Engineer: A loop proline, touched by both CDR1 and CDR3 of our nanobody, marks this site on a family 3 bacterial extracellular solute binding protein from Roseobacteraceae.

The target sequence is: MTRAGASKRVISDHLTNFMQAASAEVKQHDTEIARRMSAALSADQSQPPVLAPARVPACHILPELMSAPETDLMSLLAECSDTLHWREAGFGKLPAQAVQKLAVTELIGPDALFPNPDIRIGLLIQGDGFHYPKHHHAAEELYLILKGTAFWSVENKAHTPRAPGGFVHHKSHQPHSIVTVDEPMLALWGWVGDVDGSSYSV

The starting nanobody is: QVQLQESGGGLVQAGGSLRLSCTTSGFIYSIYSISWFRQAPGEEREFVGRIKTKNGDTRYADSVKGRFTISRDNAKNTFYLQMNSLKTEDTAVYYCAALVRGGDEFYWGQGTQVTVSS

Predicted structure:
């Protein structure tokens, strides 16, 4: 007889496996923000996620992003991607064109699957052929690129590519933007410091 | 020392074909992708296409879809750009560029000139 907890435990194991693997990869970046992200991702999550799965319009790009995973980390994400709670990016500040191209999900954070008031950790998806407008926020931010190559500008410098396995680090209020061309991109991100979304500015 | 070397450029009449080669050497880290770019005089470099080395996945700029094909040899150190149905607007210096896993910059070849005459 299948126990009611077996299905819940299997879903929790897949998400936990992803978070543990992400913790190990983030830890390779020698910064305090990476260390905090790694610690939060590896922490024992004895409670189930507090949010049900949800989708937003940009989620139409998820099947492409999850297909034919190129790394073990992406394989683990693909096994739990249906359990995630997606929302529109930008805290209400982005133009309407972003609705079909950008979405975020928060794994850990004030409004996340696993509540935490002191850090946000999530995923960003960006569809192809889109310029995520220049923006900044009070939180210090670290990205780890998981799939696709996009072109990043930090501190108004020229856009440069970032391949999967690369990191992009933003100091508090450091302006940044992301351009995708031929393919979509998926990245893990983390916020530390002032993690309130009200500081997000375009 | 990392090197990319293009070859195969030249003069060709419109409607003709040409195959460019890009030979890679000296890479310590795994190459994630090989891209082709082109640059006409007075213009910025323009993306042409890219192949991912792990799975052979390719993508192309709209201006060349259906006419250009990227491939690699069985030794996996040479990449090709097959250019068919060439047009005068394809005239440019063609560059190959490598992006390594975890990298944040392209490694560029020296470029090879392709000239398409009417």
């Amino acid at each position: 007889m299948t126990r009611a907890g077996a299905s819940k435990r299997v879903i929790s194991d897949h998400l936990t496996n992803f978070m543990q693997a992400a913790s190990a990869e983030v830890k390779q970046h020698d910064t305090e923000i990476a260390r905090r992200m790694s610690a939060a991702l590896s922490a024992d999550q004895s409670q189930p996620p507090v949010l049900a799965p949800a989708r937003v319009p940009a989620c139409h790009i998820l099947p492409e992003l999850m297909s034919a995973p190129e790394t073990d980390l992406m394989s683990l994400l693909a096994e739990c991607s249906d359990t995630l709670h997606w929302r529109e990016a930008g805290f209400g500040k982005l133009p309407a064109q972003a609705v079909q191209k950008l979405a975020v999900t928060e794994l850990i954070g004030p409004d996340a699957l696993f509540p935490n008031p002191d850090i946000r950790i999530g995923l960003l998806i960006q569809g192809d052929g889109f310029h995520y407008p220049k923006h900044h926020h009070a939180a210090e931010e670290l990205y780890l690129i998981l799939k696709g190559t996009a072109f990043w500008s930090v501190e108004n410098k020229a856009h440069t590519p970032r391949a999967p396995g690369g990191f992009v680090h933003h100091k508090s209020h450091q302006p940044h933007s992301i351009v995708t061309v031929d393919e979509p991109m998926l990245a893990l991100w983390g916020w530390v410091g002032d993690v309130d979304g009200s500081s997000y500015s375009v | 020392q990392v090197q990319l070397q293009e070859s195969g450029g030249g003069l060709v009449q419109a409607g003709g074909s040409l195959r460019l080669s890009c030979t890679t050497s000296g890479f310590i880290y795994s190459i994630y992708s090989i891209s082709w770019f082109r640059q006409a005089p007075g213009e910025e470099r323009e993306f042409v296409g890219r192949i991912k080395t792990k799975n052979g996945d390719t993508r192309y700029a709209d201006s060349v879809k259906g006419r250009f094909t990227i491939s690699r040899d069985n030794a996996k150190n040479t990449f090709y750009l097959q250019m068919n149905s060439l047009k005068t607007e394809d005239t440019a210096v063609y560059y190959c560029a490598a992006l390594v896993r975890g990298g944040d910059e392209f490694y560029w070849g020296q470029g090879t000139q392709v000239t398409v005459s009417s």

How do they meet?

Analyst: All structures and outcomes here are computed, not measured, and numbering is sequential along each chain. That proline is target P164, in a stretch from P161 that CDR3 lies against. Basic side chains in the binder's CDR2 pair with target E64, E70, D182 and E183.

Engineer: Binder K54 hydrogen-bonds to the backbone of target E70, and binder G102 shares a backbone hydrogen bond with target P164. Rate K54S with G102W: helps, hurts, or neutral?

Analyst: Hurts badly, by prediction. The mutant finds no reliable placement. Tryptophan may crowd the close backbone approach, though losing the lysine could also matter.

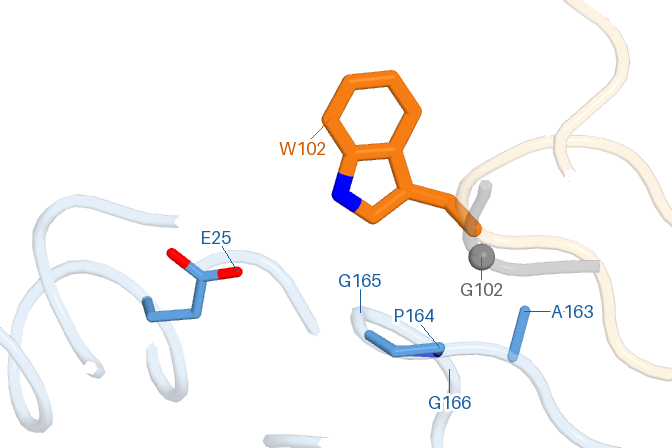
G102W near target P164 and G165, with the old residue gray, the new one orange and target residues blue. Here and below, any dashes link polar atoms that lie close in one sampled model; the description keeps to bonds found in a majority of the models.

Engineer: Binder G103 bonds backbone to backbone with target A163, and binder F106 rests on target F151 and P161. What's G103R with F106P likely to do to binding?

Analyst: The pair is predicted to diminish it greatly. No dependable complex emerges. Arginine adds bulk at a backbone contact, while proline removes an aromatic face and may distort the loop.

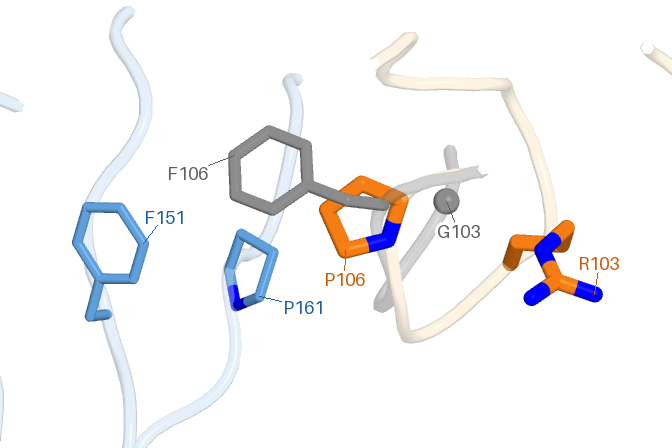
F106P and G103R laid onto the parent's pose, beside target F151 and P161.

Engineer: Binder Y32 lies against target A163 and P164. Explain what Y32F does together with G102L and F106R, at the binder's backbone link to P164 and its ring against F151.

Analyst: They severely impair predicted binding, leaving the pose uncertain. Bulk at 102 or charge against a nonpolar patch could be responsible, but the edits can't be separated.

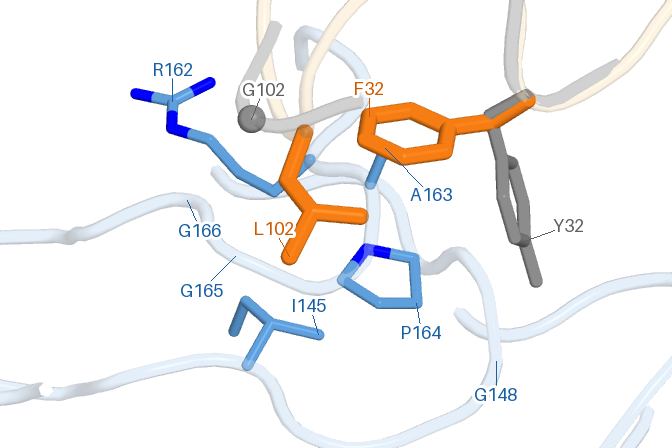
Y32F and G102L laid onto the parent's pose, around target A163, P164 and G165.

Engineer: Binder N55 grazes target E70, and binder L99 nestles against target T149, P161 and A163. Suppose N55L and L99F were present. Would this become a poorer binder?

Analyst: Yes, a far poorer one in the prediction, with no settled pose. A rigid ring may not fit where leucine does, although N55L could contribute.

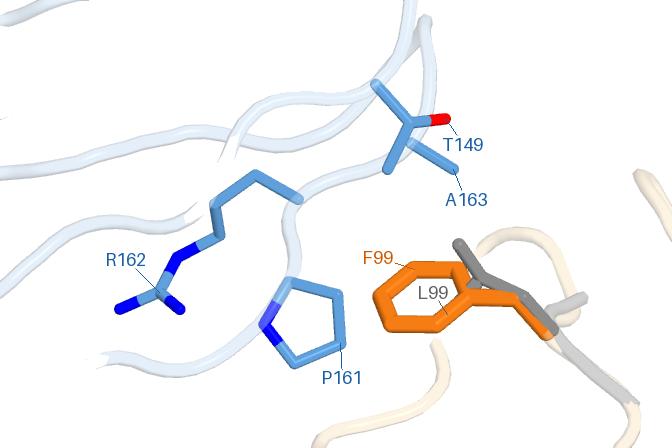
L99F laid onto the parent's pose, among target T149, P161 and A163.

Engineer: Binder V100 brushes target A163, while binder R101 forms a salt bridge with target E25 and leans on P164. How would you rate V100L with R101Q?

Analyst: It helps predicted binding, and this mutant becomes the parent. L100 still only brushes A163. Q101 gives up the salt bridge and hydrogen-bonds to the backbone of P164, which may help seat CDR3, but neither edit is tested alone.

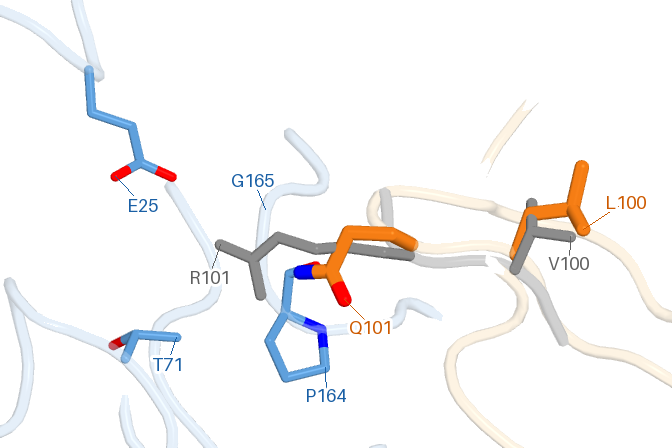
R101Q and V100L near target E25, T71 and P164.

Engineer: Binder Y32 covers target A163 and P164, and binder R50 forms salt bridges with target D182 and E183. What's Y32W with R50N likely to do?

Analyst: It's expected to weaken binding sharply. The placement becomes unreliable. Tryptophan may be too large beside the proline, and asparagine may be too short to reach the acidic pair.

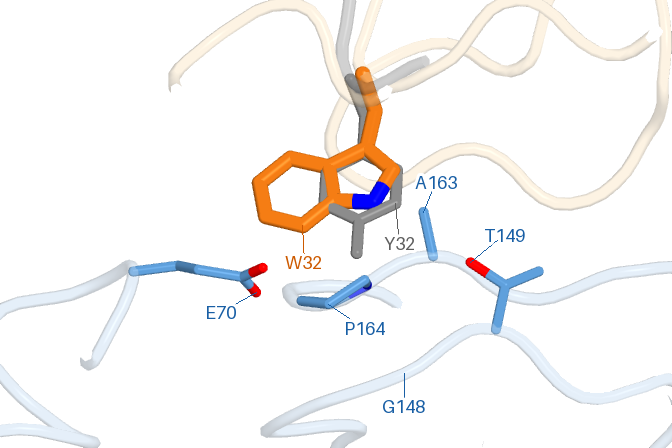
Y32W beside target E70, A163 and P164.

Engineer: Explain what R50F with E105R does. Binder R50 has those same salt bridges, and binder E105 only skims target P161.

Analyst: The pair enhances predicted binding, and both edits carry forward. F50 lies against target E183 without the salt bridges, and R105 still skims P161. These contacts don't readily explain the gain.

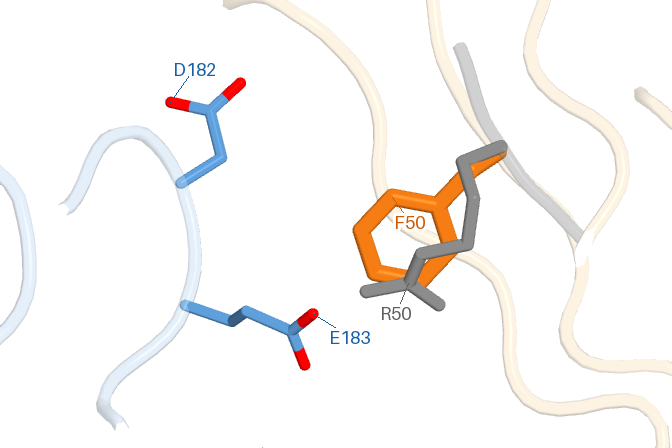
R50F facing target D182 and E183.

Engineer: Suppose G103A and F106Y were present, where the binder bonds to the backbone of target A163 and covers F151 and P161. Would it bind more poorly?

Analyst: Yes, it's predicted to. Y106 keeps the ring's contacts, but A103 loses the backbone bond and merely grazes target P161 and R162. Binder Q101 and G102 also lose their bonds to target P164. That suggests even a methyl group at 103 unseats the loop.

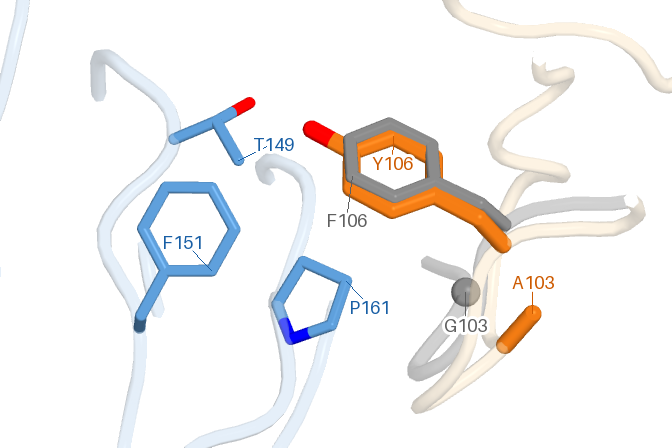
F106Y and G103A near target T149, F151 and P161.

Engineer: In this parent, Y32 hydrogen-bonds to target E70 besides touching A163 and P164, and binder G103 holds the A163 backbone. Does Y32H with G103T help, hurt, or do neither?

Analyst: It hurts modelled binding, and the nanobody sits differently. H32 contacts target A163 and G165 and bonds to the backbone of P164, while T103 only grazes target H29 and F167. Again, a side chain at 103 seems to prevent backbone pairing.

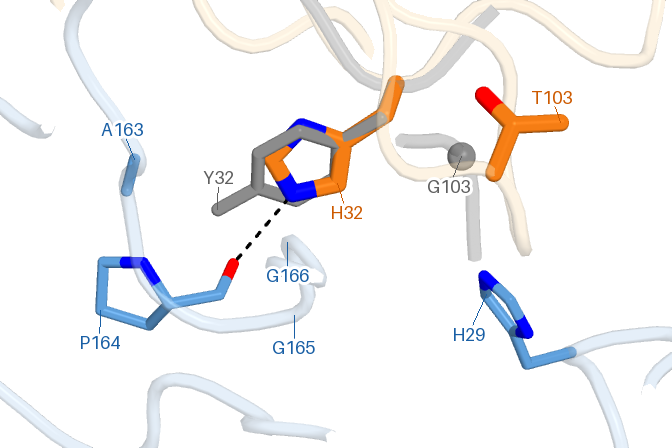
Y32H and G103T near target H29, A163 and P164, with the parent laid onto the mutant's pose.

Engineer: Binder D104 rests against target R162, and binder F106 against target F151 and P161. What's the likely effect of D104L with F106D?

Analyst: Predicted binding is much weaker, with no trustworthy pose. Both edits plausibly mismatch their surroundings, putting a greasy group beside arginine and an acid against nonpolar rings.

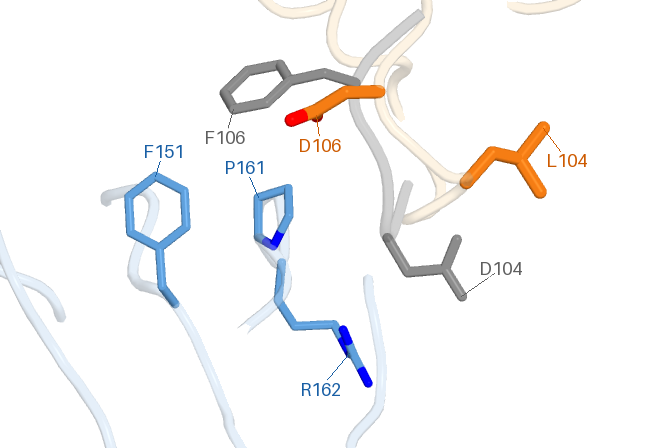
D104L and F106D laid onto the parent's pose, by target F151, P161 and R162.

Engineer: Explain what D104G with R105E does, given that the old residues lean on target R162 and skim P161, respectively.

Analyst: It greatly impairs predicted binding, and no clear arrangement emerges. Earlier parents dock with E105, so suspicion falls more on G104, which removes the side chain meeting R162 and may loosen CDR3.

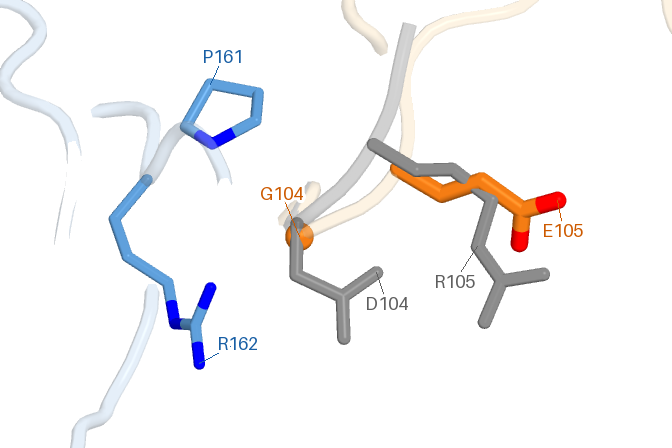
D104G and R105E laid onto the parent's pose, next to target P161 and R162.

Engineer: Binder R59 pairs with target E64, bonds to the D182 backbone and touches E183. Binder L99 sits against target T149, P161 and A163, and binder R105 skims P161. Would R59Y, L99V and R105Y make a poorer binder?

Analyst: Yes, a much poorer one is expected, without a credible pose. Valine may underfill the leucine's space while tyrosine sacrifices the salt bridge at 59, but the blame can't be assigned.

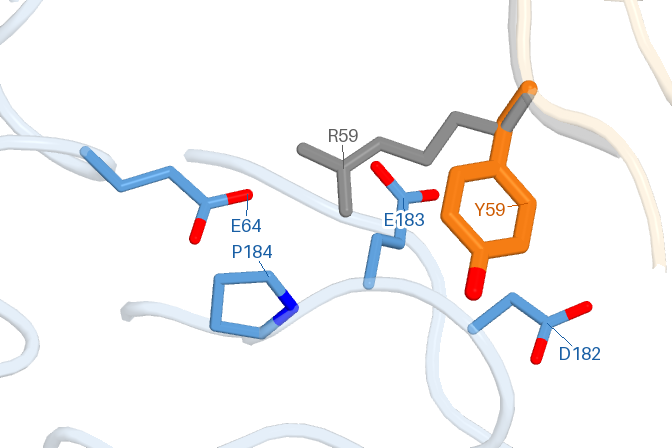
R59Y laid onto the parent's pose, near target E64, D182 and E183.

Engineer: Binder S30 has no lasting target contact, F50 lies against target E183, and binder Q101 bonds to the backbone of target P164. Rate S30R, F50R and Q101W together.

Analyst: They help, by prediction, and this mutant becomes the parent. R50 regains salt bridges with target D182 and E183, W101 spreads over target T71 and P164, and R30 makes no lasting contact. Charge pairing and a ring against proline are both plausible contributors.

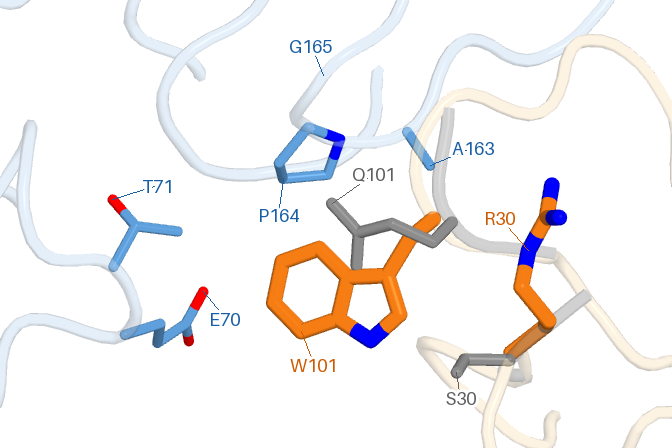
Q101W and S30R, with target E70, T71 and P164.

Engineer: What's W101L with G102H likely to do? It replaces that ring over target T71 and P164, and the glycine bonded to the P164 backbone.

Analyst: It's predicted to diminish binding. L101 hardly reaches P164, and H102 instead touches target G165 and bonds to its backbone. Those contacts apparently don't repay what is lost at the proline.

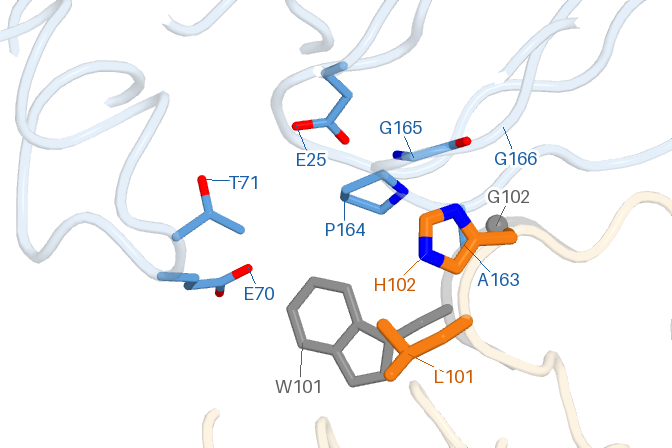
G102H and W101L around target T71, P164 and G165.

Engineer: Binder I28 makes no consistent contact, and R105 skims target P161. Explain what I28T with R105E does.

Analyst: It leaves predicted binding about unchanged, so the parent stays. T28 remains uninvolved and E105 skims P161. The charge at 105 seems to matter little here, which strengthens the earlier suspicion of D104G.

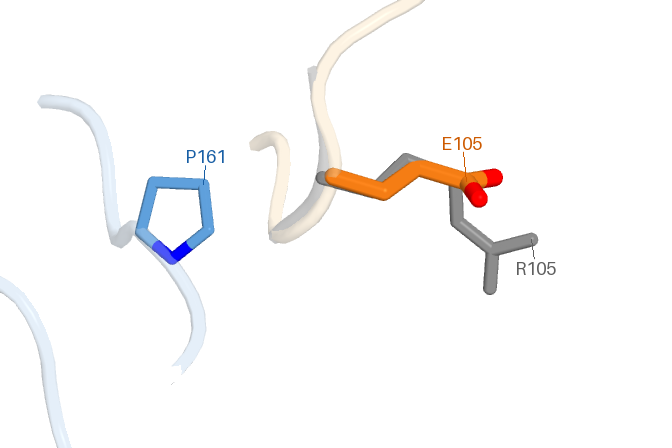
R105E beside target P161.

Engineer: Binder R59 engages target E64 and D182, and binder W101 covers target T71 and P164. Suppose R59Y and W101T were present. Would binding be poorer?

Analyst: No, it's predicted to be about as good, and the parent is kept. Y59 rests on target D182 and E183, while T101 just brushes target A163 and P164. Binder Y32 gains packing against target E70 as binder K52 loses it, and binder R50 reaches target T149. These adjustments may offset the lost contacts.

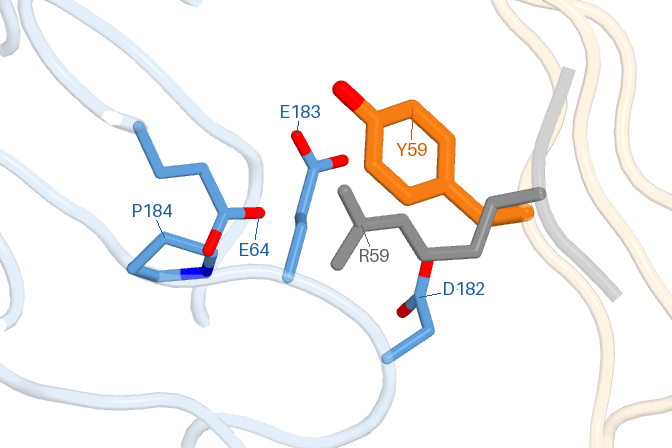
R59Y among target E64, D182 and E183.

Engineer: Which design ranks best overall?

Analyst: The one carrying S30R, V100L, R101W and E105R relative to the start. Its predicted binding is far better, and its interface is modelled with confidence.

Its sequence is: QVQLQESGGGLVQAGGSLRLSCTTSGFIYRIYSISWFRQAPGEEREFVGRIKTKNGDTRYADSVKGRFTISRDNAKNTFYLQMNSLKTEDTAVYYCAALLWGGDRFYWGQGTQVTVSS

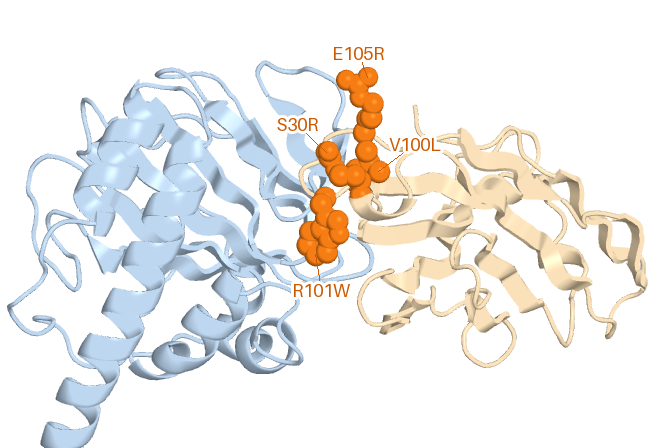
The whole final complex, with the target pale blue, the binder pale orange and side chains that differ from the start as orange spheres.

Engineer: So what does this target want from a binder?

Analyst: The predictions favor glycines at binder 102 and 103, pairing backbone to backbone with target P164 and A163. Around them, they favor Y32 against those same residues, leucine at 99 against target T149 and P161, aspartate at 104 beside target R162, and an aromatic ring at 106 over target F151 and P161. Tryptophan at 101 suits the proline but doesn't appear essential.

In CDR2, the best design meets the target's acids with R50, K52, K54 and R59, though an aromatic at 50 or 59 is tolerated in some combinations. Binder positions 28 and 105 look permissive. Since every mutant combines edits, the cautions are inferences: avoid side chains at 102 and 103, charge or proline at 106, resizing L99, and removing D104.